Interviewer: The target is a MarR family winged helix-turn-helix transcriptional regulator from Streptomyces.

Target sequence: MDHEELGDPLHELTELTELTELTEEASTAMETLVSLWARASQTVSPRLSALQLQALLITRRNPGINLTGLAAEVGAALPAVSRLCDRLEAAGLLCREPVPASRREIGLALTQQGTDVVDALLAQRTQLLGDVLSRMPTASRRGFLAGLQEFSRAANRPERRPGLAPRR

Starting minibinder: SSEFLKFLELFLDAAVALQEAEAAEARREGGEDDEDEDDWLNMDEEEIEAVRQFAPRGMSQFSQFMSSLLSQ

In silico complex, binder last:
Amino acid sequence: MDHEELGDPLHELTELTELTELTEEASTAMETLVSLWARASQTVSPRLSALQLQALLITRRNPGINLTGLAAEVGAALPAVSRLCDRLEAAGLLCREPVPASRREIGLALTQQGTDVVDALLAQRTQLLGDVLSRMPTASRRGFLAGLQEFSRAANRPERRPGLAPRR
Amino acid sequence: SSEFLKFLELFLDAAVALQEAEAAEARREGGEDDEDEDDWLNMDEEEIEAVRQFAPRGMSQFSQFMSSLLSQ
Repeated sequence: MDHEELGDPLHELTELTELTELTEEASTAMETLVSLWARASQTVSPRLSALQLQALLITRRNPGINLTGLAAEVGAALPAVSRLCDRLEAAGLLCREPVPASRREIGLALTQQGTDVVDALLAQRTQLLGDVLSRMPTASRRGFLAGLQEFSRAANRPERRPGLAPRR
Repeated sequence: SSEFLKFLELFLDAAVALQEAEAAEARREGGEDDEDEDDWLNMDEEEIEAVRQFAPRGMSQFSQFMSSLLSQ
């Protein structure tokens, strides 16, 4: 029986050091992923900023949302969001329409061109990520996906004090 | 169990938005760049500020998750 005692301070320090190093390596890999994500949006015309894309996605999820509602969802000042929408409308991706339930209210909606551009951009992101994954060894691909699932599970767990409970 | 993936995508969009805003600010400080190659390259000061309001929320949430992992 070569089981060591739980709570050994030297063992815990070693684990903290390894976790810190792993976190630094993960941050470097994340920068690579951010670059891939940015590159995917540059292959679609017209090119959209990440904030413009968010505005279109929010509007698609909330047909008829007004400008005040969109600014709240984006979390930015109304004048800036208004200017953003003017640029999207000028590009033919967004339009203002009377809300069906109230003719006095003006809502936002994606045009067909806006919908097509968003769909193309999202497809490009998926294809680019898929191309990278296809170049990975199969075991590494499965490990990456499994690791993401375990990370998601850990991140959704309520915060707890370090250490194991005696009984569960 | 796809909440992490949704958060990761939000973080990536926030990170890209910040890079775009930094590039746009550098163009404005370096001189007039009036060519309309891309809309995000022509951001004005209010649009750059909107990005700075949008992006930190996604990044802060992700940083808090990473920090919580170190405190296990």

All structures and binding effects here are computed, not measured, and may be mistaken.

The first candidate gives the binder p.Glu20Gln and p.Asp38Pro. What happens?

Designer: Glu20, in helix 1, rests against target Ser49 and hydrogen-bonds to the backbone of target Ala50. Asp38, in the loop, forms a salt bridge with target Arg47. The candidate is predicted to bind worse, so the starting design remains the template, our best so far. No reliable pose emerges. Losing two acids may matter, but their effects can't be separated.

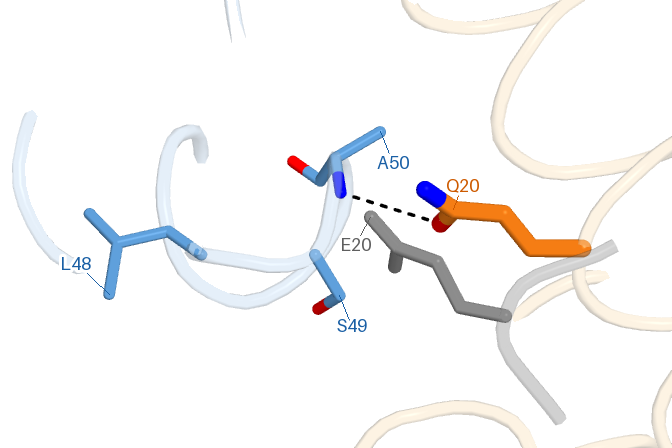
Binder p.Glu20Gln beside target Leu48, Ser49 and Ala50, with the old side chain gray, the new one orange and target residues blue. In every panel, a dashed line is a polar contact in that particular model; some don't hold up in repeat predictions, and the text doesn't count them.

Interviewer: What about p.Asp38Asn with p.Phe65Tyr?

Designer: Asp38 has that bridge to target Arg47, while Phe65, in helix 2, makes no lasting contact. Predicted affinity is essentially unchanged, and the template stays. Neither new residue holds onto the target, which suggests the bridge is dispensable.

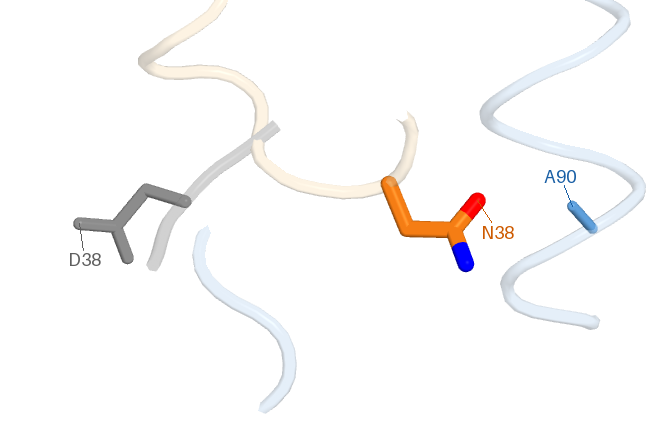
Binder p.Asp38Asn with target Ala90, the old binder superimposed on the new pose.

Interviewer: And p.Glu9Gln with p.Leu41Pro?

Designer: Glu9, in helix 1, lies against target Trp37, and loop residue Leu41 has no regular partner. By the model, this candidate is less likely to bind. Its placement is uncertain, so contacts can't explain the loss.

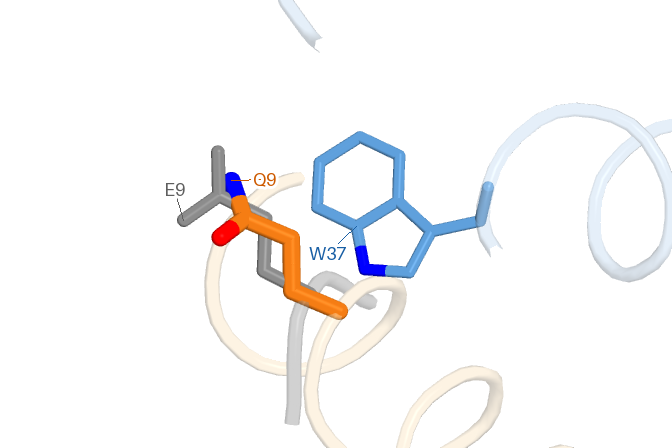
Binder p.Glu9Gln near target Trp37, the candidate overlaid on the template's pose.

Interviewer: How do p.Met43Ile and p.Glu46Asp fare?

Designer: Met43, in the loop, grazes target Ser49 and Arg87. Glu46, in helix 2, touches target Ala80 and pairs with target Arg83. The modelled interface is about as good as before, so neither mutation is kept. Ile43 leans on target Ser49, and Asp46 retains both partners. The pose shifts, with binder Asp44 switching its bridge from target Arg83 to Arg87. This basic patch seems to accept several arrangements of acids.

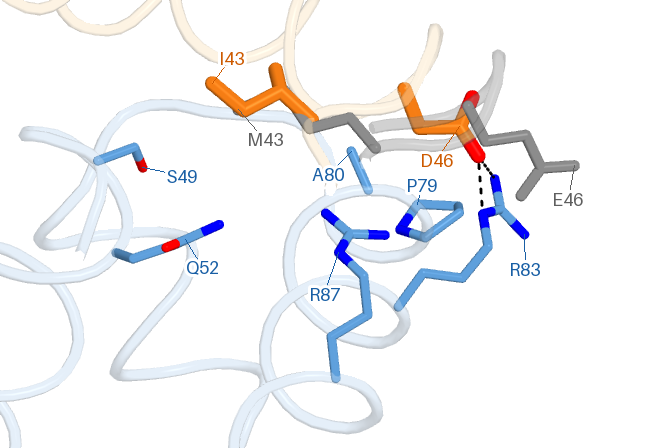
Binder p.Glu46Asp and p.Met43Ile with target Ser49, Ala80, Arg83 and Arg87.

Interviewer: What follows from p.Leu12Lys and p.Asp38Ser?

Designer: Leu12, in helix 1, nestles against target Leu33 and Trp37, and Asp38 pairs with target Arg47. Predicted affinity is far lower, with no dependable pose. Since losing Asp38 is tolerated in another candidate, I suspect the lysine: burying a charge among hydrophobic side chains is costly.

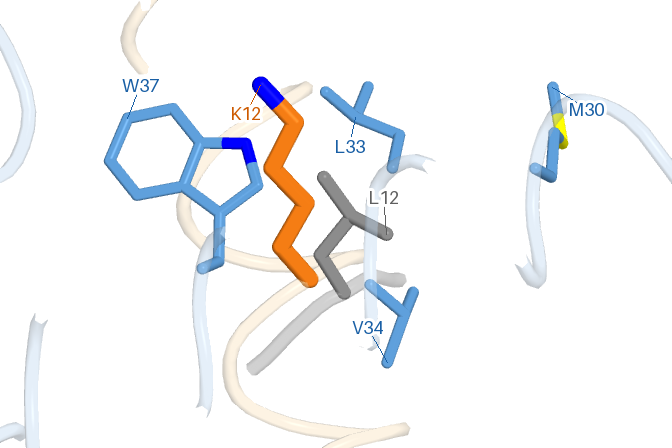
Binder p.Leu12Lys among target Met30, Leu33, Val34 and Trp37.

Interviewer: Take p.Phe11Asn with p.Gln72Phe.

Designer: Phe11, in helix 1, contacts target Met30, while the binder's terminal Gln72 has no stable contact. The pair is predicted to destabilize the complex. The model can't place this binder with confidence, but trading an aromatic ring for a small amide plausibly sacrifices hydrophobic packing.

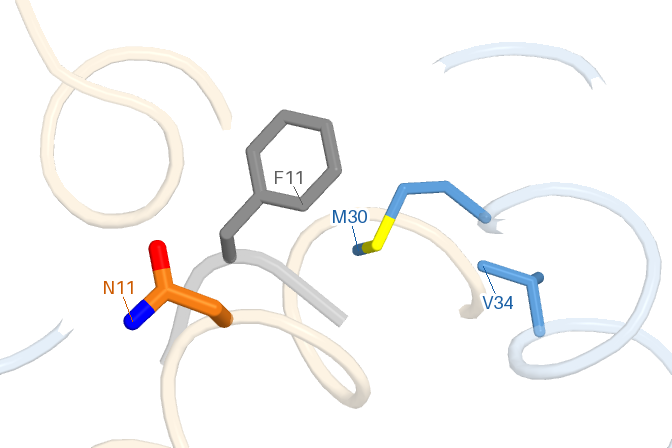
Binder p.Phe11Asn beside target Met30 and Val34.

Interviewer: And p.Phe11Leu with p.Arg57Glu?

Designer: Phe11 again starts against target Met30, and Arg57, in helix 2, lies over target Gly75. This candidate is predicted to bind worse, and its pose is unresolved. Either the smaller side chain at 11 or the reversed charge at 57 could be responsible.

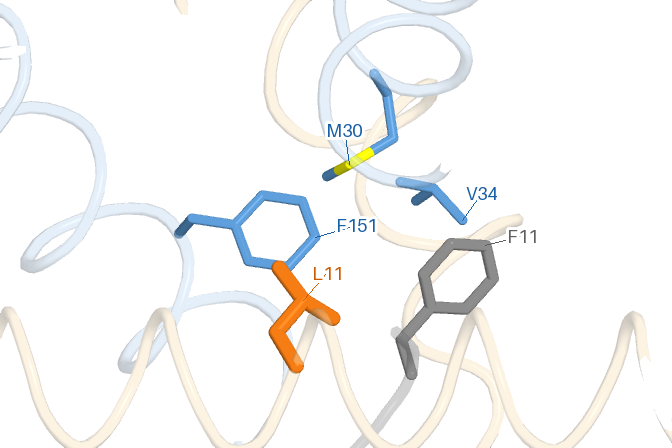
Binder p.Phe11Leu with target Met30, Val34 and Phe151.

Interviewer: What do p.Leu41Pro and p.Arg57His do together?

Designer: Leu41 has no consistent contact, and Arg57 touches target Gly75. The modelled interface improves greatly, making this the new template. Pro41 sits against target Arg47, Leu48 and Ser49. His57 covers target Val74 and Gly75 and hydrogen-bonds to the backbone of target Glu73. Binder Lys6 and Glu9 also reach target Arg61, while binder Asp38 loses its bridge.

Proline may steady the loop, and histidine offers both a flat ring and a polar group. Neither earns sole credit, especially since the same proline accompanies a predicted loss alongside p.Glu9Gln.

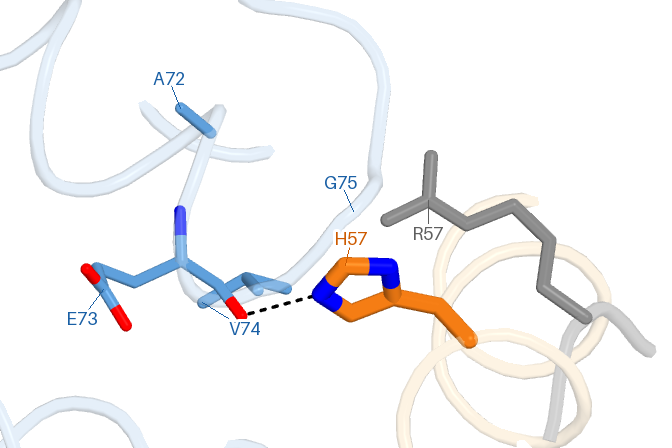
Binder p.Arg57His beside target Ala72, Glu73, Val74 and Gly75.

Interviewer: On that template, what about p.Leu8Phe and p.Phe62Leu?

Designer: Leu8, in helix 1, meets target Leu129, and Phe62, in helix 2, meets target Leu148. The candidate is much less likely to bind, by the model. Phe8 now contacts target Leu33, Phe144 and Leu148, Leu62 lies against target Ser152, and binder Glu9 loses its bridge to target Arg61. Moving bulk between the helices may spoil their fit, despite the new contacts.

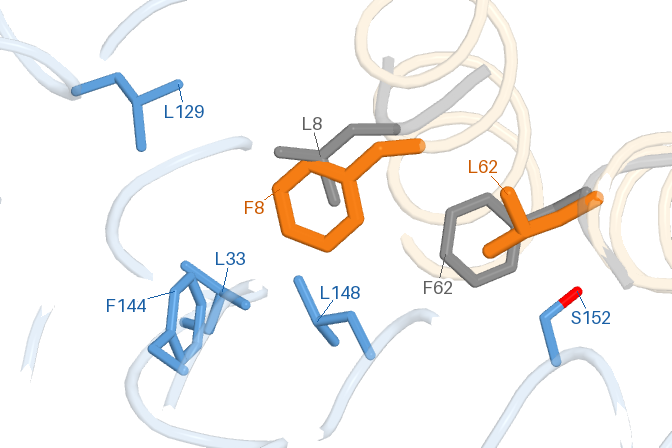
Binder p.Leu8Phe and p.Phe62Leu among target Leu33, Leu129, Phe144, Leu148 and Ser152.

Interviewer: How about p.Leu12Phe with p.Glu46Arg?

Designer: Leu12 sits against target Leu33 and Trp37. Glu46 bridges to target Arg83 and hydrogen-bonds to the backbone of target Ala80. Predicted affinity is lower. Phe12 keeps both neighbours and adds target Val34, but Arg46 puts a positive charge beside target Arg83. Repulsion is the likelier cause, though the larger ring could contribute.

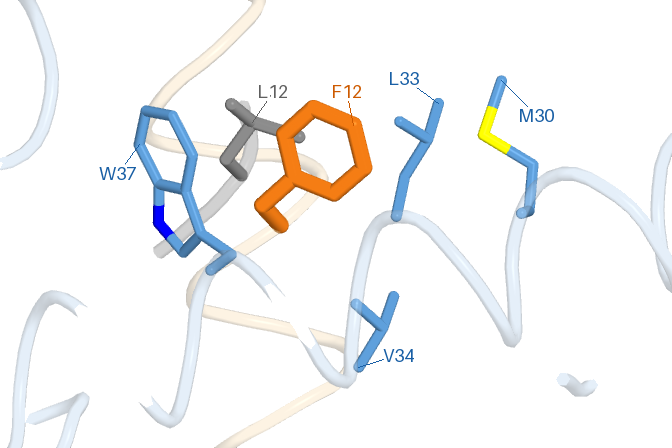
Binder p.Leu12Phe with target Met30, Leu33, Val34 and Trp37.

Interviewer: And p.Glu47Leu with p.Ala50Trp?

Designer: Both are in the binder's helix 2. Glu47 hydrogen-bonds to target Ser49 and pairs with target Arg87, while binder Ala50 just brushes target Leu51, Ala76 and Ala80. These mutations are predicted to destabilize the complex severely, leaving no trustworthy pose. Leucine can't make those polar bonds, and tryptophan may be too large for the space.

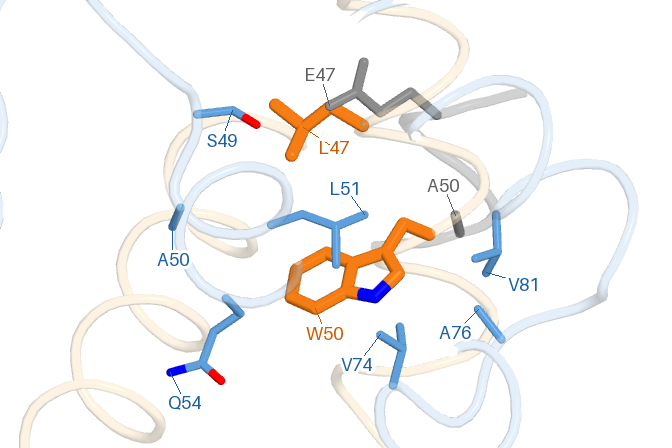
Binder p.Ala50Trp and p.Glu47Leu overlaid on the template's pose, with target Ser49, Leu51, Val74 and Ala76.

Interviewer: What comes of p.Asn42Pro and p.Glu47Asp?

Designer: Loop residue Asn42 has no persistent contact in this template, and Glu47 engages target Ser49 and Arg87. The candidate is predicted to bind better and becomes the template. Asp47 bridges to both target Arg83 and Arg87, while Pro42 stays free. Binder Asp38 regains target Arg47 and binder Trp40 adds target Leu48, though binder Glu9 and Asp44 each lose a bridge. The shorter acid may fit the arginine pair better, and proline may stiffen the loop.

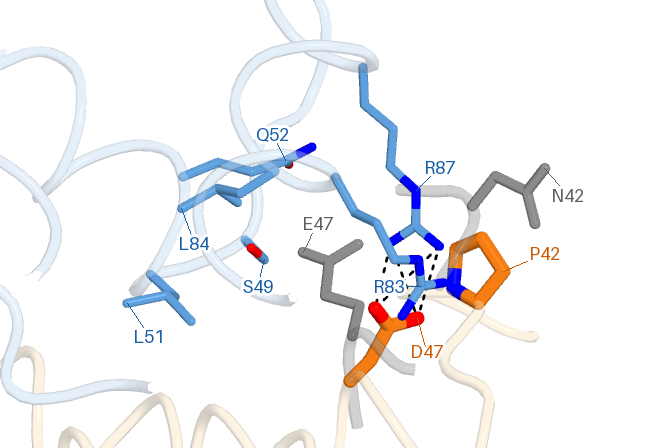
Binder p.Glu47Asp and p.Asn42Pro with target Ser49, Leu51, Arg83 and Arg87.

Interviewer: Now consider p.Glu9Gln with p.Asp38Pro.

Designer: Glu9 rests on target Trp37, and Asp38 pairs with target Arg47. Predicted affinity is higher, so both mutations join the template. Gln9 keeps target Trp37 and adds packing and a hydrogen bond with target Arg125. Pro38 has no steady partner. The new bond may help, as may a more rigid loop. Each mutation appears in an earlier losing pair, so their effects seem to depend on the surrounding sequence.

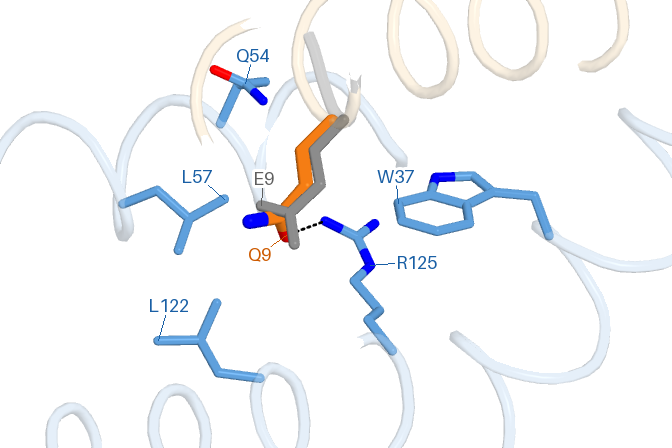
Binder p.Glu9Gln among target Trp37, Gln54, Leu57, Leu122 and Arg125.

Interviewer: What about p.Leu12Met and p.Trp40Glu?

Designer: Leu12 touches target Leu33 and Trp37, and Trp40, in the loop, spreads across target Gln42, Arg47, Leu48 and Ser49. Predicted binding hardly changes, and the template stands. Met12 preserves leucine's contacts, while Glu40 forms a salt bridge with target Arg47, which may offset the lost ring packing.

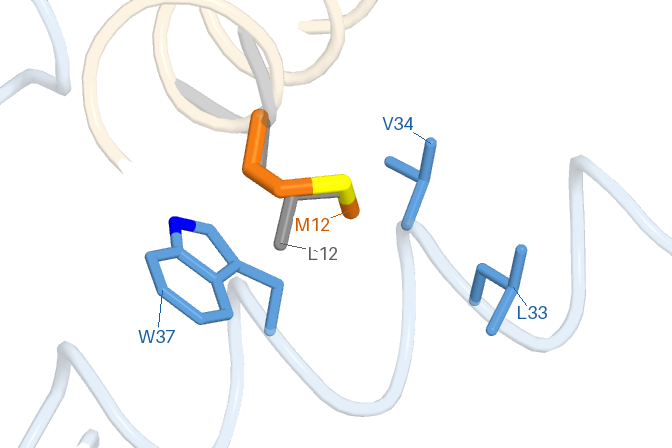
Binder p.Leu12Met beside target Leu33, Val34 and Trp37.

Interviewer: And p.Phe11Asn with p.Phe54Leu?

Designer: In this template, Phe11 lies against target Leu148 and Phe151. Binder Phe54, in helix 2, fits against target Leu51, Gln54 and Val74. The modelled interface deteriorates sharply, and no clear pose remains. Removing both rings probably weakens the hydrophobic packing, though their shares are unknown.

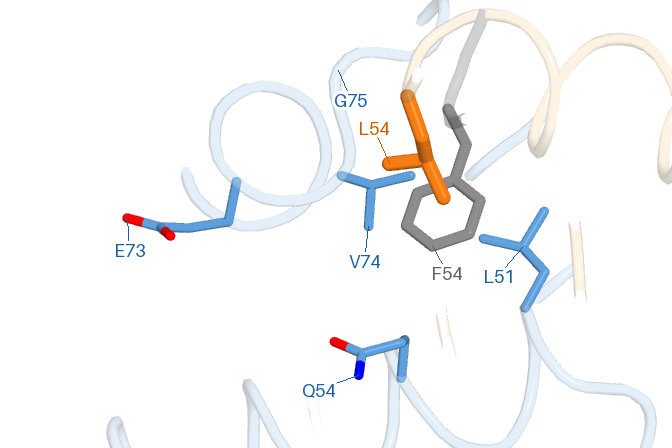
Binder p.Phe54Leu overlaid on the template's pose, with target Leu51, Gln54 and Val74.

Interviewer: How do p.Lys6Arg and p.Asp13Gln fare?

Designer: Both sit in helix 1. Lys6 lies against target Arg61 despite their like charges. Asp13 hydrogen-bonds to target Trp37 and Gln54 and bridges to target Arg125. The candidate is predicted to bind far worse. Arg6 behaves much like the lysine. Gln13 still makes hydrogen bonds but has no salt bridge, and binder Gln9 loses its bond to target Arg125. That points to the missing charge, without isolating it.

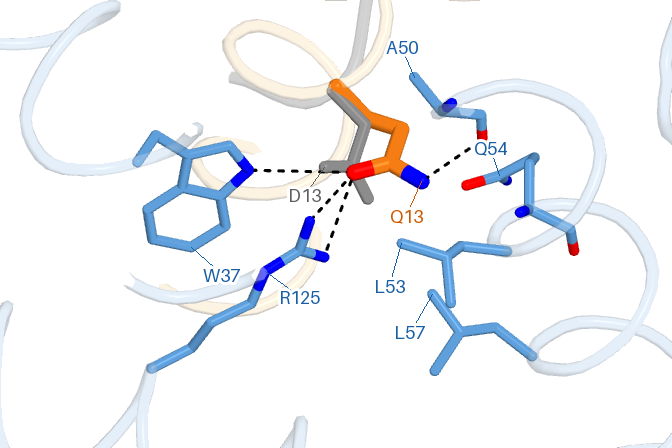
Binder p.Asp13Gln among target Trp37, Ala50, Gln54 and Arg125.

Interviewer: Which design is best overall?

Designer: The template carrying p.Glu9Gln, p.Asp38Pro, p.Leu41Pro, p.Asn42Pro, p.Glu47Asp and p.Arg57His. It is predicted to bind far better than the start, with a confidently modelled interface.

Its sequence: SSEFLKFLQLFLDAAVALQEAEAAEARREGGEDDEDEPDWPPMDEEDIEAVRQFAPHGMSQFSQFMSSLLSQ

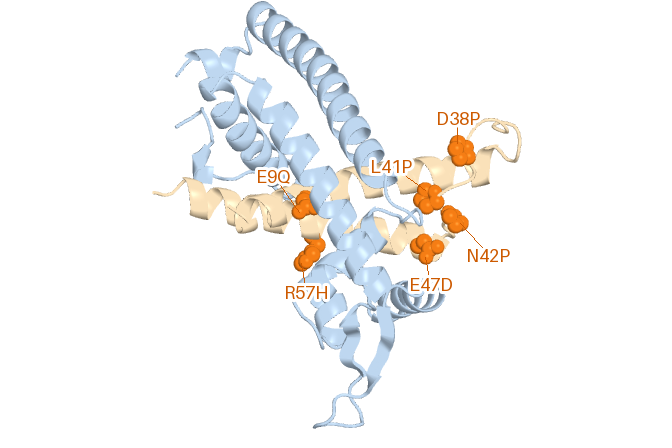
The whole final complex, with the target pale blue, the binder pale orange and side chains that differ from the start as orange spheres.

Interviewer: So what does this target want from a binder?

Designer: The mutations come in pairs, so individual preferences are inferences. In helix 1, the predictions favor hydrophobic Leu8, Phe11 and Leu12, with methionine tolerated at 12. Beside them, they favor an acid at 13 and, in the final setting, glutamine at 9, both engaging target Trp37 and Arg125.

In the binder's loop, they favor prolines at 38, 41 and 42 in this combination, while position 40 seems to accept either aromatic packing or an acid near target Arg47. Acids at binder positions 44, 46 and 47 suit the patch formed by target Arg83 and Arg87. Along helix 2, the favored side chains are rings: Phe54 against target Leu51 and Val74, His57 along the backbone of target Ala72 and Glu73, and Phe62 against target Leu148.

For the binder, the predictions argue against a positive charge at 12 or 46, neutralizing 13 or 47, shrinking the rings at 11, 54 or 62, and adding bulk at 8 or 50.